The target was a ribosomal-protein-alanine N-acetyltransferase from Hyphomicrobiales, possibly a single domain of the full protein.

Target sequence: MRIPFMQPRQREFAVGPLTASDLAALAAIHREDFARPWSEEEFHGLLTQDTVFGFTVREVGHGQEAPAGFVLARLVAGEGEILTVAVARASRRQGLGWQLMDAVLRDLHARRAEALFLEVDESNAAALALYRRLGFLQVGRRANYYANARGPAGGALVMRRDLR

The starting binder was a 66-residue minibinder with two helices: NELLDKLERERKRYYHTFRFLDFIATKYRREGRDPEVLAEVEKLRDQAARDAQAVYNKREAVKAAQ

A model of the two together, with the target as the first chain:
């Protein structure tokens, strides 16, 4: 039964640095959406590279320490790359993809990177819309690598955002 | 102009070597290859990244001096 004058509290989220203590949560979130999810060991291997960095986003005020989403990126020789970005299903439609990507863009801008690249499944309309709003433009396409795959729509778009 | 073009070609060569070796290292890790073989590929990958970075830094210094 709802109390008529009380509303559910709005969910608030804060971005913070990604650390090794998050590995299990990253793997769990990644498993929700990816057919070939990365293991904790694979995430650890990435995080040991000095070119790799990331951010997590966590819900504020619930005492919960587990991330609701994360992004991993890499910067080498002025070229930034999104390695992966994922938002837990329970925390979707809260603008977290935007928050995470914006954090990467701000960080790369402060480090005077030249550009940020990503790949996105061409069928993922929501992600495409988000990346276009963030200023990414399509610069290429990776065709379906496997001849026995699910036909011509198995490709990914390569997108770029200039930072300088 | 000629120097900047040369530096950019060199940066791209090292960067593409880095990307290729990173692809190989990722593949070997998922296949469970011999740890010593994987470590050598990772070492070569990391060296290519440092070489790309050094050339990029030089290119940026040349651009700033113009």
């Amino acid at each position: 039964m709802r109390i008529p004058f009380m509303q559910p509290r709005q969910r608030e989220f804060a971005v913070g640095p990604l650390t090794a203590s998050d590995l299990a949560a990253l793997a769990a979130i990644h498993r929700e959406d990816f057919a070939r999810p990365w293991s904790e060991e694979e995430f650890h291997g990435l995080l040991t590279q000095d070119t790799v960095f990331g951010f997590t986003v966590r819900e504020v005020g619930h005492g919960q320490e587990a991330p609701a989403g994360f992004v991993l990126a890499r910067l080498v020789a002025g070229e930034g790359e999104i390695l992966t970005v994922a938002v837990a299903r329970a925390s979707r439609r809260q603008g977290l993809g935007w928050q995470l990507m914006d954090a990467v863009l701000r960080d790369l801008h402060a480090r005077r990177a030249e550009a940020l690249f990503l790949e996105v499944d061409e069928s993922n309309a929501a992600a495409l819309a988000l990346y276009r709003r963030l200023g990414f433009l399509q610069v290429g396409r990776r065709a379906n690598y496997y001849a026995n795959a699910r036909g011509p729509a198995g490709g990914a778009l390569v997108m770029r955002r200039d930072l300088r | 102009n000629e120097l900047l073009d040369k530096l950019e070609r060199e940066r791209k060569r090292y960067y593409h070597t880095f990307r290729f070796l990173d692809f190989i290292a990722t593949k070997y890790r998922r296949e469970g290859r011999d740890p010593e073989v994987l470590a050598e590929v990772e070492k070569l990958r990391d060296q290519a990244a440092r070489d790309a970075q050094a050339v990029y830094n030089k290119r940026e210094a040349v651009k700033a001096a113009q």

The site on the target centred on strand residues Arg74, Val76, Glu79 and Glu81 and the turn at Ala77 and Gly78. Around them lay loop residues such as Arg36, Gln49, Arg112, Glu114 and Arg164, and a helix bearing Glu42. All structures and effects described here were computed, with none measured by experiment.

A script chose the substitutions, and each design was compared with the parent sequence, meaning the best one up to that point.

## Design 1: Leu44Asn, Tyr56Phe, Lys58Leu and Arg59Met

Carrying Leu44Asn, Tyr56Phe, Lys58Leu and Arg59Met, the binder was predicted to bind far more weakly than the parent sequence, and it could not be placed reliably. In the parent, Tyr56 on helix 2 lay against target Ala77, Gly78 and Glu114, while Arg59 formed a salt bridge with that glutamate. Methionine could not supply this charge. Binder Leu44 and Lys58 had no persistent target contacts, though asparagine at 44 may have destabilized the helix. No single substitution could be blamed.

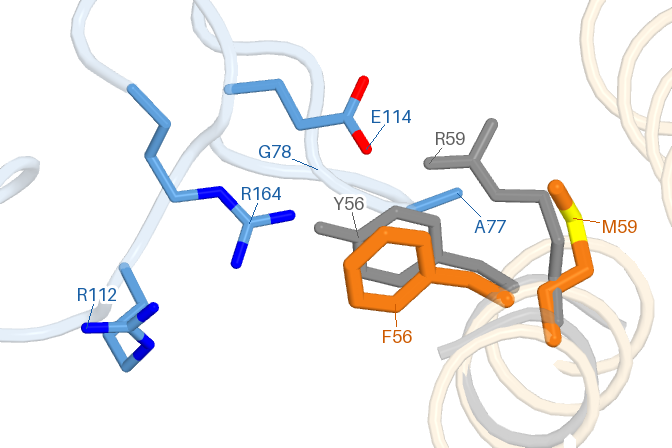
Tyr56Phe and Arg59Met overlaid on the parent pose near target Glu114 and Arg164, with old side chains gray, new ones orange and target residues blue. Only one of the repeated predictions is pictured each time, with dashes for its possible hydrogen bonds; the text counts only contacts that most of the models share.

## Design 2: Tyr56Val

The binder carrying Tyr56Val showed a large loss of predicted affinity, with no dependable pose. Valine, short and branched at its beta carbon, probably could not cover target Ala77, Gly78 and Glu114 as the flat tyrosine ring had.

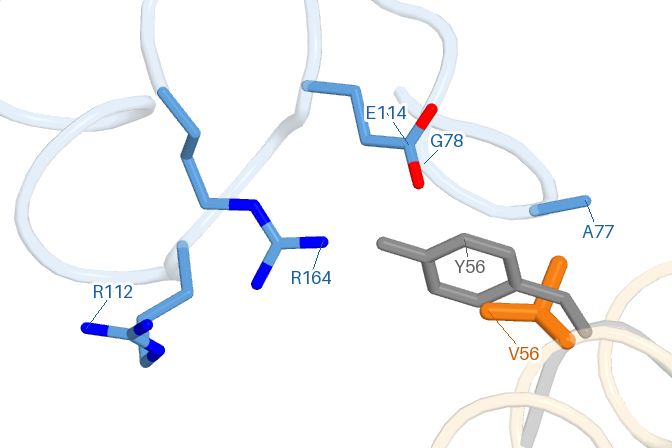
Tyr56Val overlaid on the parent pose beside target Ala77, Gly78 and Glu114.

## Design 3: Ala52Gly and Gln53Glu

Modelled engagement of the target by the Ala52Gly and Gln53Glu variant waned sharply, and its placement became uncertain. On helix 2, Ala52 had grazed target Ala77, and Gln53 had hydrogen-bonded to that residue's backbone. Glutamate lacks the hydrogen-bond donor of glutamine, and glycine tends to loosen helices, so either could have contributed.

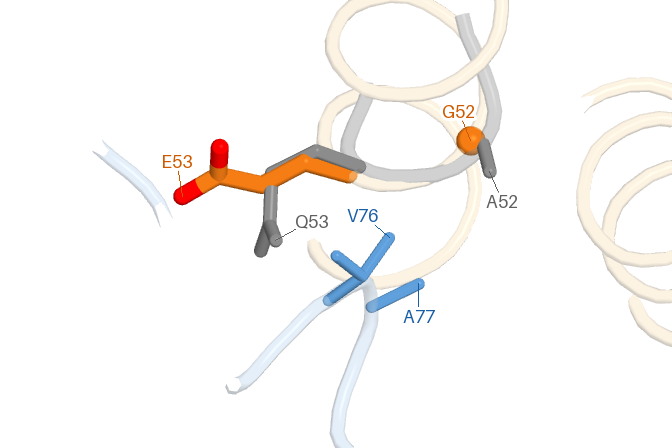
Ala52Gly and Gln53Glu overlaid on the parent pose near target Val76 and Ala77.

## Design 4: Arg11Phe and Phe18Ile

Per the model, Arg11Phe with Phe18Ile probably impaired recognition severely. On helix 1, Arg11 had touched target Ala77 and formed a salt bridge with Glu79, and Phe18 had rested on target Arg74 and Val76. The variant adopted a different pose, with Phe11 against target Tyr146 and Ile18 lacking a steady partner. Losing a charge pair and a ring together may have released the helix from its original site.

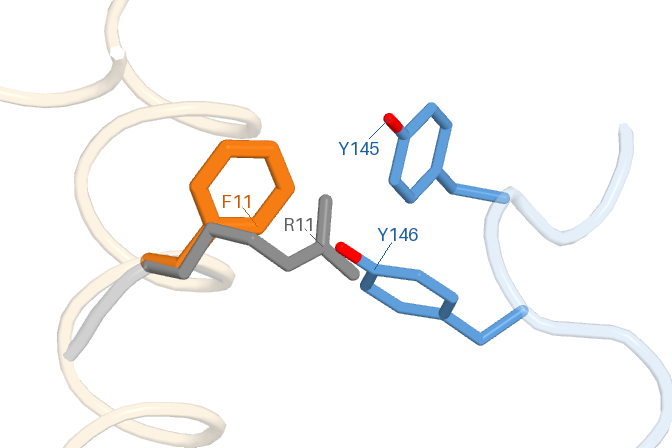
Arg11Phe near target Tyr145 and Tyr146, with the parent binder overlaid on the new pose.

## Design 5: Phe18Glu

The computed effect of Phe18Glu was a major impairment, leaving no trustworthy pose. Glutamate might in principle have paired with target Arg74. The result suggested that this spot instead needed a broad nonpolar surface across the arginine side chain and target Val76.

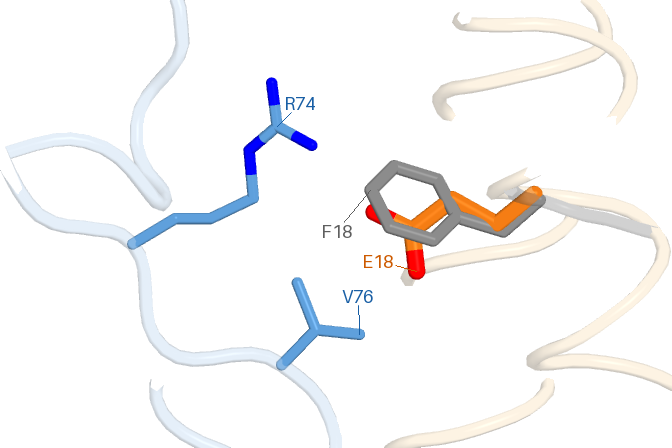
Phe18Glu overlaid on the parent pose beside target Arg74 and Val76.

## Design 6: His16Ala and Asp34Asn

With His16Ala and Asp34Asn, predicted binding improved over the parent sequence. Neither position 16 on helix 1 nor position 34 in the binder's loop held a steady target contact before or after, so direct contacts did not explain the gain. Alanine's preference for helices might have helped, but the pair was not separated. This design became the parent sequence.

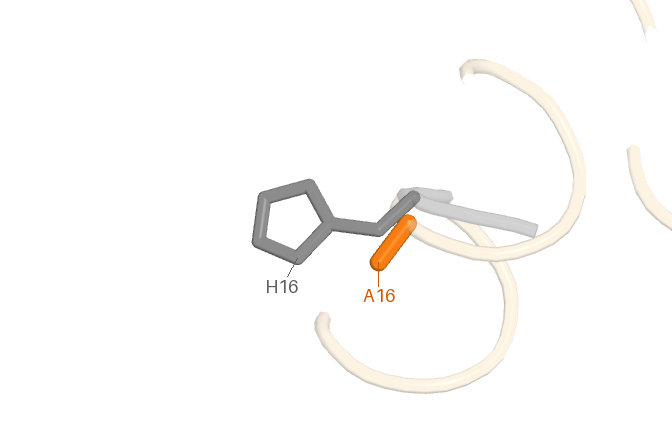
His16Ala, with no target residue close enough to be drawn.

## Design 7: Ala16His and Ala49Phe

Carrying Ala16His and Ala49Phe, the binder was greatly impaired in predicted binding and had no well-defined pose. Ala49 on helix 2 had sat against target Val76, where a phenyl ring may not have fitted. Since His16 had been compatible with the starting pose, crowding at 49 seemed the likelier cause, although it was not tested alone.

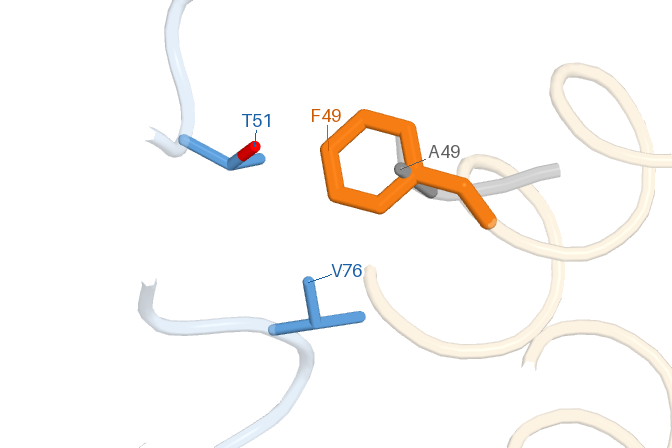
Ala49Phe beside target Thr51 and Val76.

## Design 8: Tyr56Ile

Compared with the parent sequence, the binder carrying Tyr56Ile showed a steep fall in predicted affinity and could not be positioned with confidence. In this parent, Tyr56 covered target Ala77, Gly78 and Glu114 and also hydrogen-bonded to target Arg164 and the backbone of Arg112. Isoleucine fared like valine, suggesting that hydrophobicity without the ring's shape and reach was insufficient.

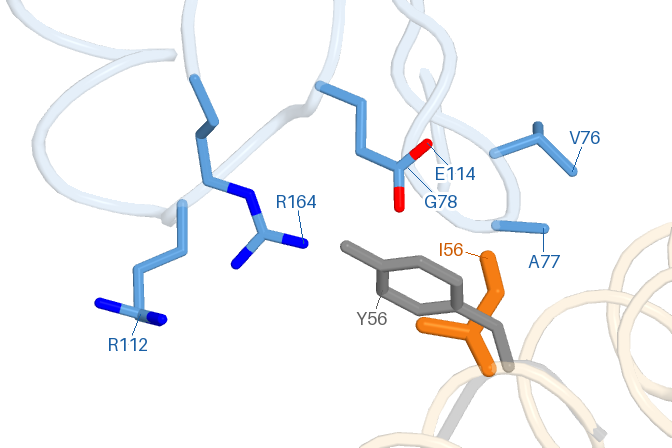
Tyr56Ile overlaid on the parent pose among target Ala77, Gly78, Arg112, Glu114 and Arg164.

## Design 9: Arg19Met, Arg30Lys, Ala49Thr and Tyr56Thr

Modelled engagement by the Arg19Met, Arg30Lys, Ala49Thr and Tyr56Thr variant dropped heavily, with no reliable pose. On helix 1, Arg19 and Arg30 had formed salt bridges with target Glu81 and Glu42, respectively, and only the latter position kept its charge. Threonine added bulk at 49 beside target Val76 and removed the ring at 56. That removal matched earlier losses, but its share here was unknown.

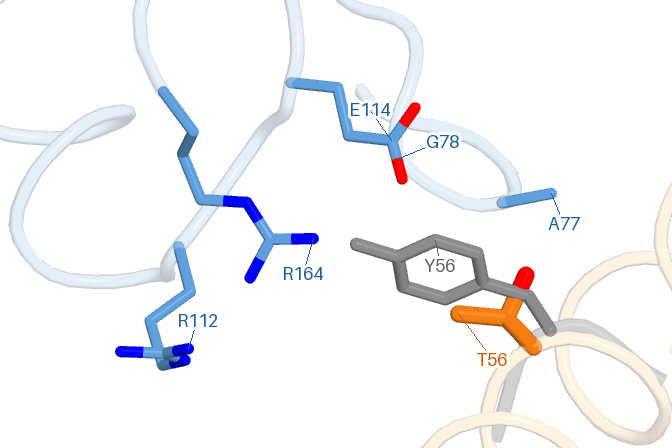
Tyr56Thr overlaid on the parent pose near target Ala77, Gly78 and Glu114.

## Design 10: Arg30Tyr, Arg45Tyr, Gln53Gly and Tyr56Ile

According to the model, Arg30Tyr, Arg45Tyr, Gln53Gly and Tyr56Ile together probably damaged recognition badly, and no credible pose emerged. The variant gave up the side chains that paired with target Glu42, leaned on Gln49 and hydrogen-bonded to Ala77. Because Tyr56Ile alone had already caused a large predicted loss, little could be learned about the other substitutions.

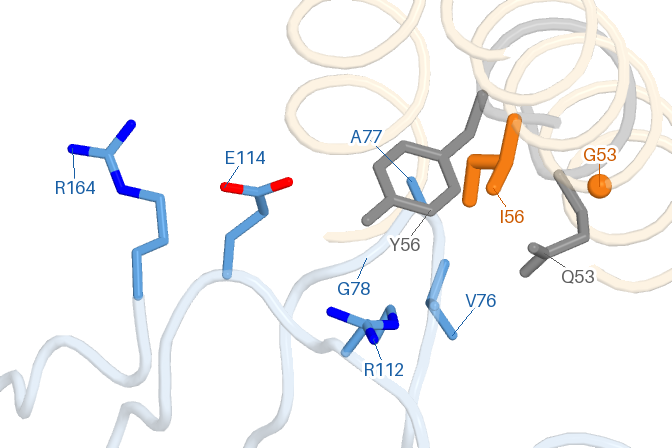
Tyr56Ile and Gln53Gly near target Val76, Ala77, Gly78 and Glu114.

## Design 11: Phe18Val

For Phe18Val, the prediction was a severe impairment with an unresolved pose. Valine kept the position nonpolar but was probably too short to span target Arg74 and Val76. Together with the glutamate result, this pointed to a need for a large, flat side chain.

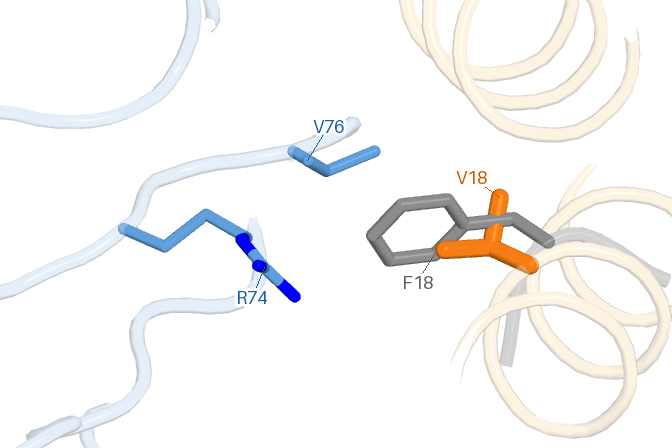
Phe18Val overlaid on the parent pose beside target Arg74 and Val76.

## Design 12: Arg30Leu

With Arg30Leu, predicted binding improved over the parent sequence. Arg30, near the end of helix 1, had formed a salt bridge with target Glu42 but also sat close to the positive charge of target Arg36. Leucine gave up the bridge and nestled against Arg36. Relief of repulsion and the new nonpolar contact apparently outweighed the lost charge pair. This design became the parent sequence.

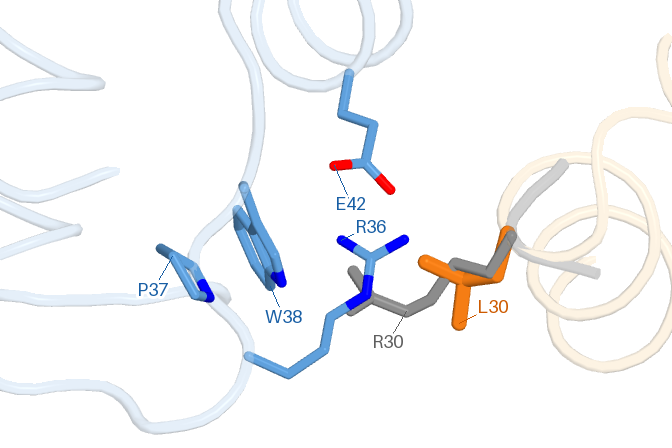
Arg30Leu among target Arg36, Pro37, Trp38 and Glu42.

## Design 13: Tyr56Phe

Carrying Tyr56Phe, the binder was essentially unchanged in predicted binding. Phenylalanine still covered target Ala77, Gly78 and Glu114, while the hydrogen bonds to Arg112 and Arg164 disappeared. The ring therefore seemed to matter much more than the hydroxyl. This also cast suspicion on the other substitutions in design 1, although that had a different parent. Tyr56 was retained.

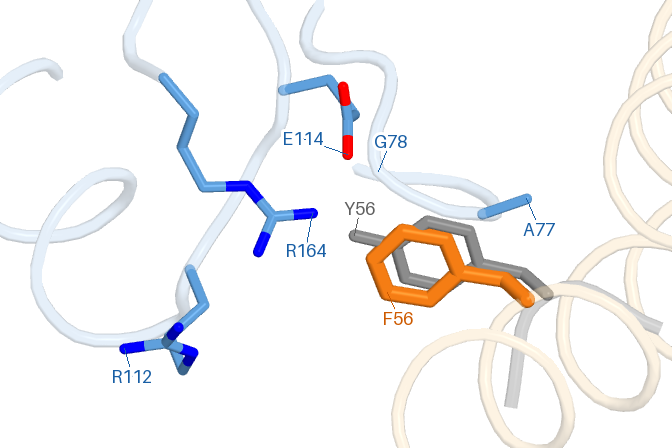
Tyr56Phe among target Ala77, Gly78, Arg112, Glu114 and Arg164.

## Design 14: Thr17Ile, Arg19Lys, Leu30Arg and Glu40Leu

Relative to the parent sequence, the binder carrying Thr17Ile, Arg19Lys, Leu30Arg and Glu40Leu showed a gain in predicted affinity. In this parent, Arg19 had lain against target Phe117, whereas Lys19 formed a salt bridge with target Glu81, despite the nearby positive Arg74. The restored Arg30 regained its bridge to target Glu42. It still faced the like charge of target Arg36, but now also rested against that residue and hydrogen-bonded to its backbone.

Binder positions 17 and 40 had no lasting target contact before or after. No substitution could be credited alone, so the result did not establish that arginine surpassed leucine at 30. All four were carried into the new parent sequence.

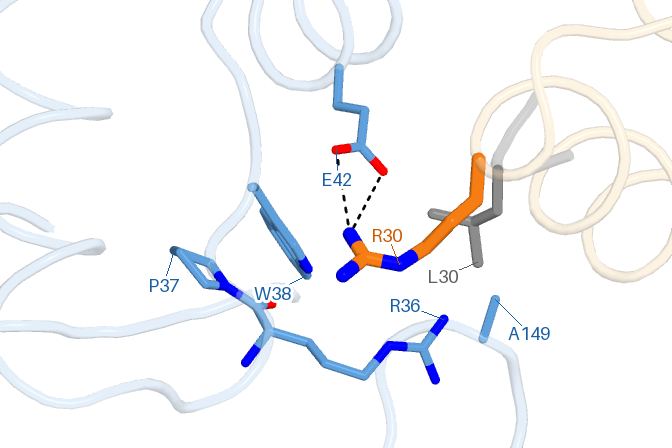
Leu30Arg near target Arg36, Pro37, Trp38, Glu42 and Ala149.

## Design 15: Arg45Leu and Glu60Asp

Modelled engagement by the Arg45Leu and Glu60Asp variant waned. On helix 2, Arg45 had leaned on target Gln49, which leucine only brushed. Glu60 had formed a salt bridge with target Arg164, while the shorter aspartate lost it and merely skimmed target Arg112. Reduced reach at either position could have explained the decline.

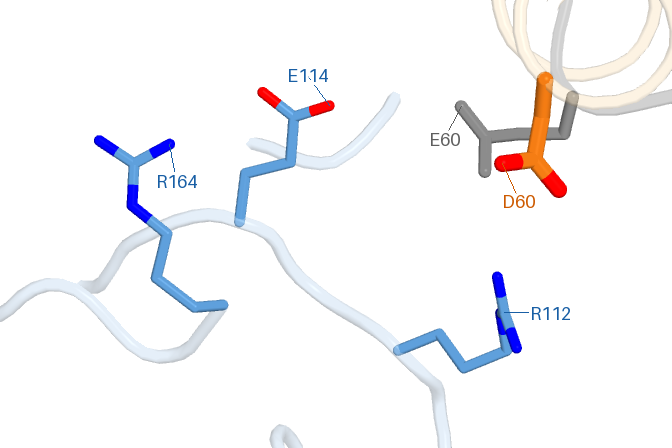
Glu60Asp near target Arg112, Glu114 and Arg164.

## Design 16: Gln53Tyr

Per the model, Gln53Tyr probably impaired recognition. Tyrosine traded the hydrogen bond to the target Ala77 backbone for one to the Leu75 backbone, and lay across target Val76 and Ala77. Meanwhile, binder Ala49 lost its contact with Val76. The bulky ring may have disturbed the close fit of helix 2, costing more than its new contacts returned.

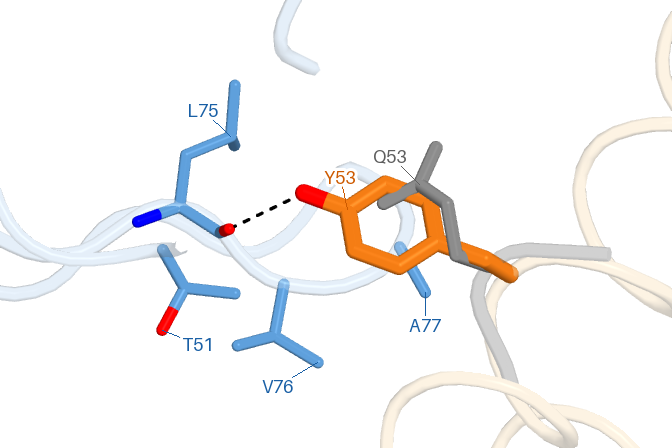
Gln53Tyr beside target Thr51, Leu75, Val76 and Ala77.

## Design 17: Ala52Ser

The computed effect of Ala52Ser was a probable wash. Alanine had lightly touched target Val76 and Ala77, and serine grazed only Ala77. Binder Tyr56 lost its hydrogen bond to the target Arg112 backbone with no evident cost, consistent with the phenylalanine result. The parent sequence was kept.

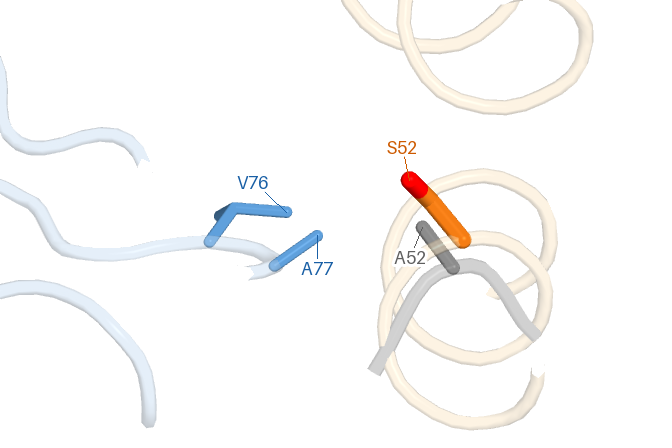
Ala52Ser near target Val76 and Ala77.

## The final design

Design 14 was the best overall, with a confidently modelled interface and much stronger predicted binding than the start. It differed from the starting binder by His16Ala, Thr17Ile, Arg19Lys, Asp34Asn and Glu40Leu, of which only position 19 made steady contact with the target.

Final sequence: NELLDKLERERKRYYAIFKFLDFIATKYRREGRNPEVLALVEKLRDQAARDAQAVYNKREAVKAAQ

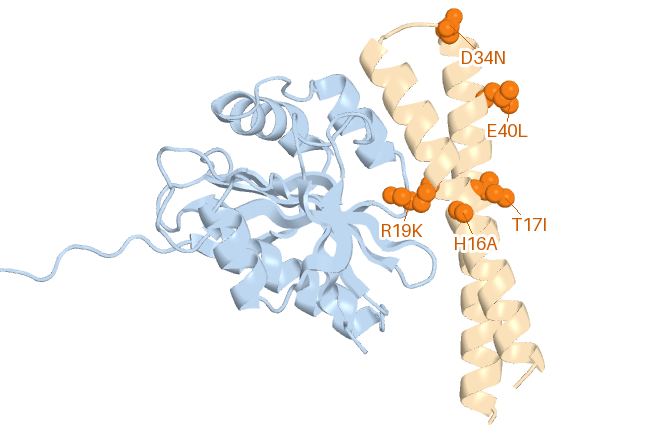
The final complex, with the target pale blue, the binder pale orange and side chains that differ from the start shown as orange spheres.

## What the target wanted from a binder

The predictions favored two aromatic anchors on the binder: phenylalanine at 18, across target Arg74 and Val76, and tyrosine or phenylalanine at 56, over target Ala77, Gly78 and Glu114. Near target Val76 and Ala77, they favored glutamine at 53 for its backbone hydrogen bond, alanine or serine at 52 and, less certainly, alanine at 49.

Around this core, the best model paired binder Arg11 with target Glu79, Lys19 with Glu81, Asp22 with Arg74, Arg59 with Glu114 and Glu60 with Arg164. Binder Tyr15 rested on target Val76 and Glu79, and Arg45 on Gln49. None of these binder residues was varied alone, so their individual worth remained uncertain. Position 30 accepted either leucine against target Arg36 or, in the final context, an arginine that also reached Glu42.

The predictions argued most clearly against replacing either anchor ring with a beta-branched side chain, and against glutamate at 18 or tyrosine at 53. On evidence from combined substitutions only, they also discouraged bulk at 49 and shortening the side chains at 45 and 60.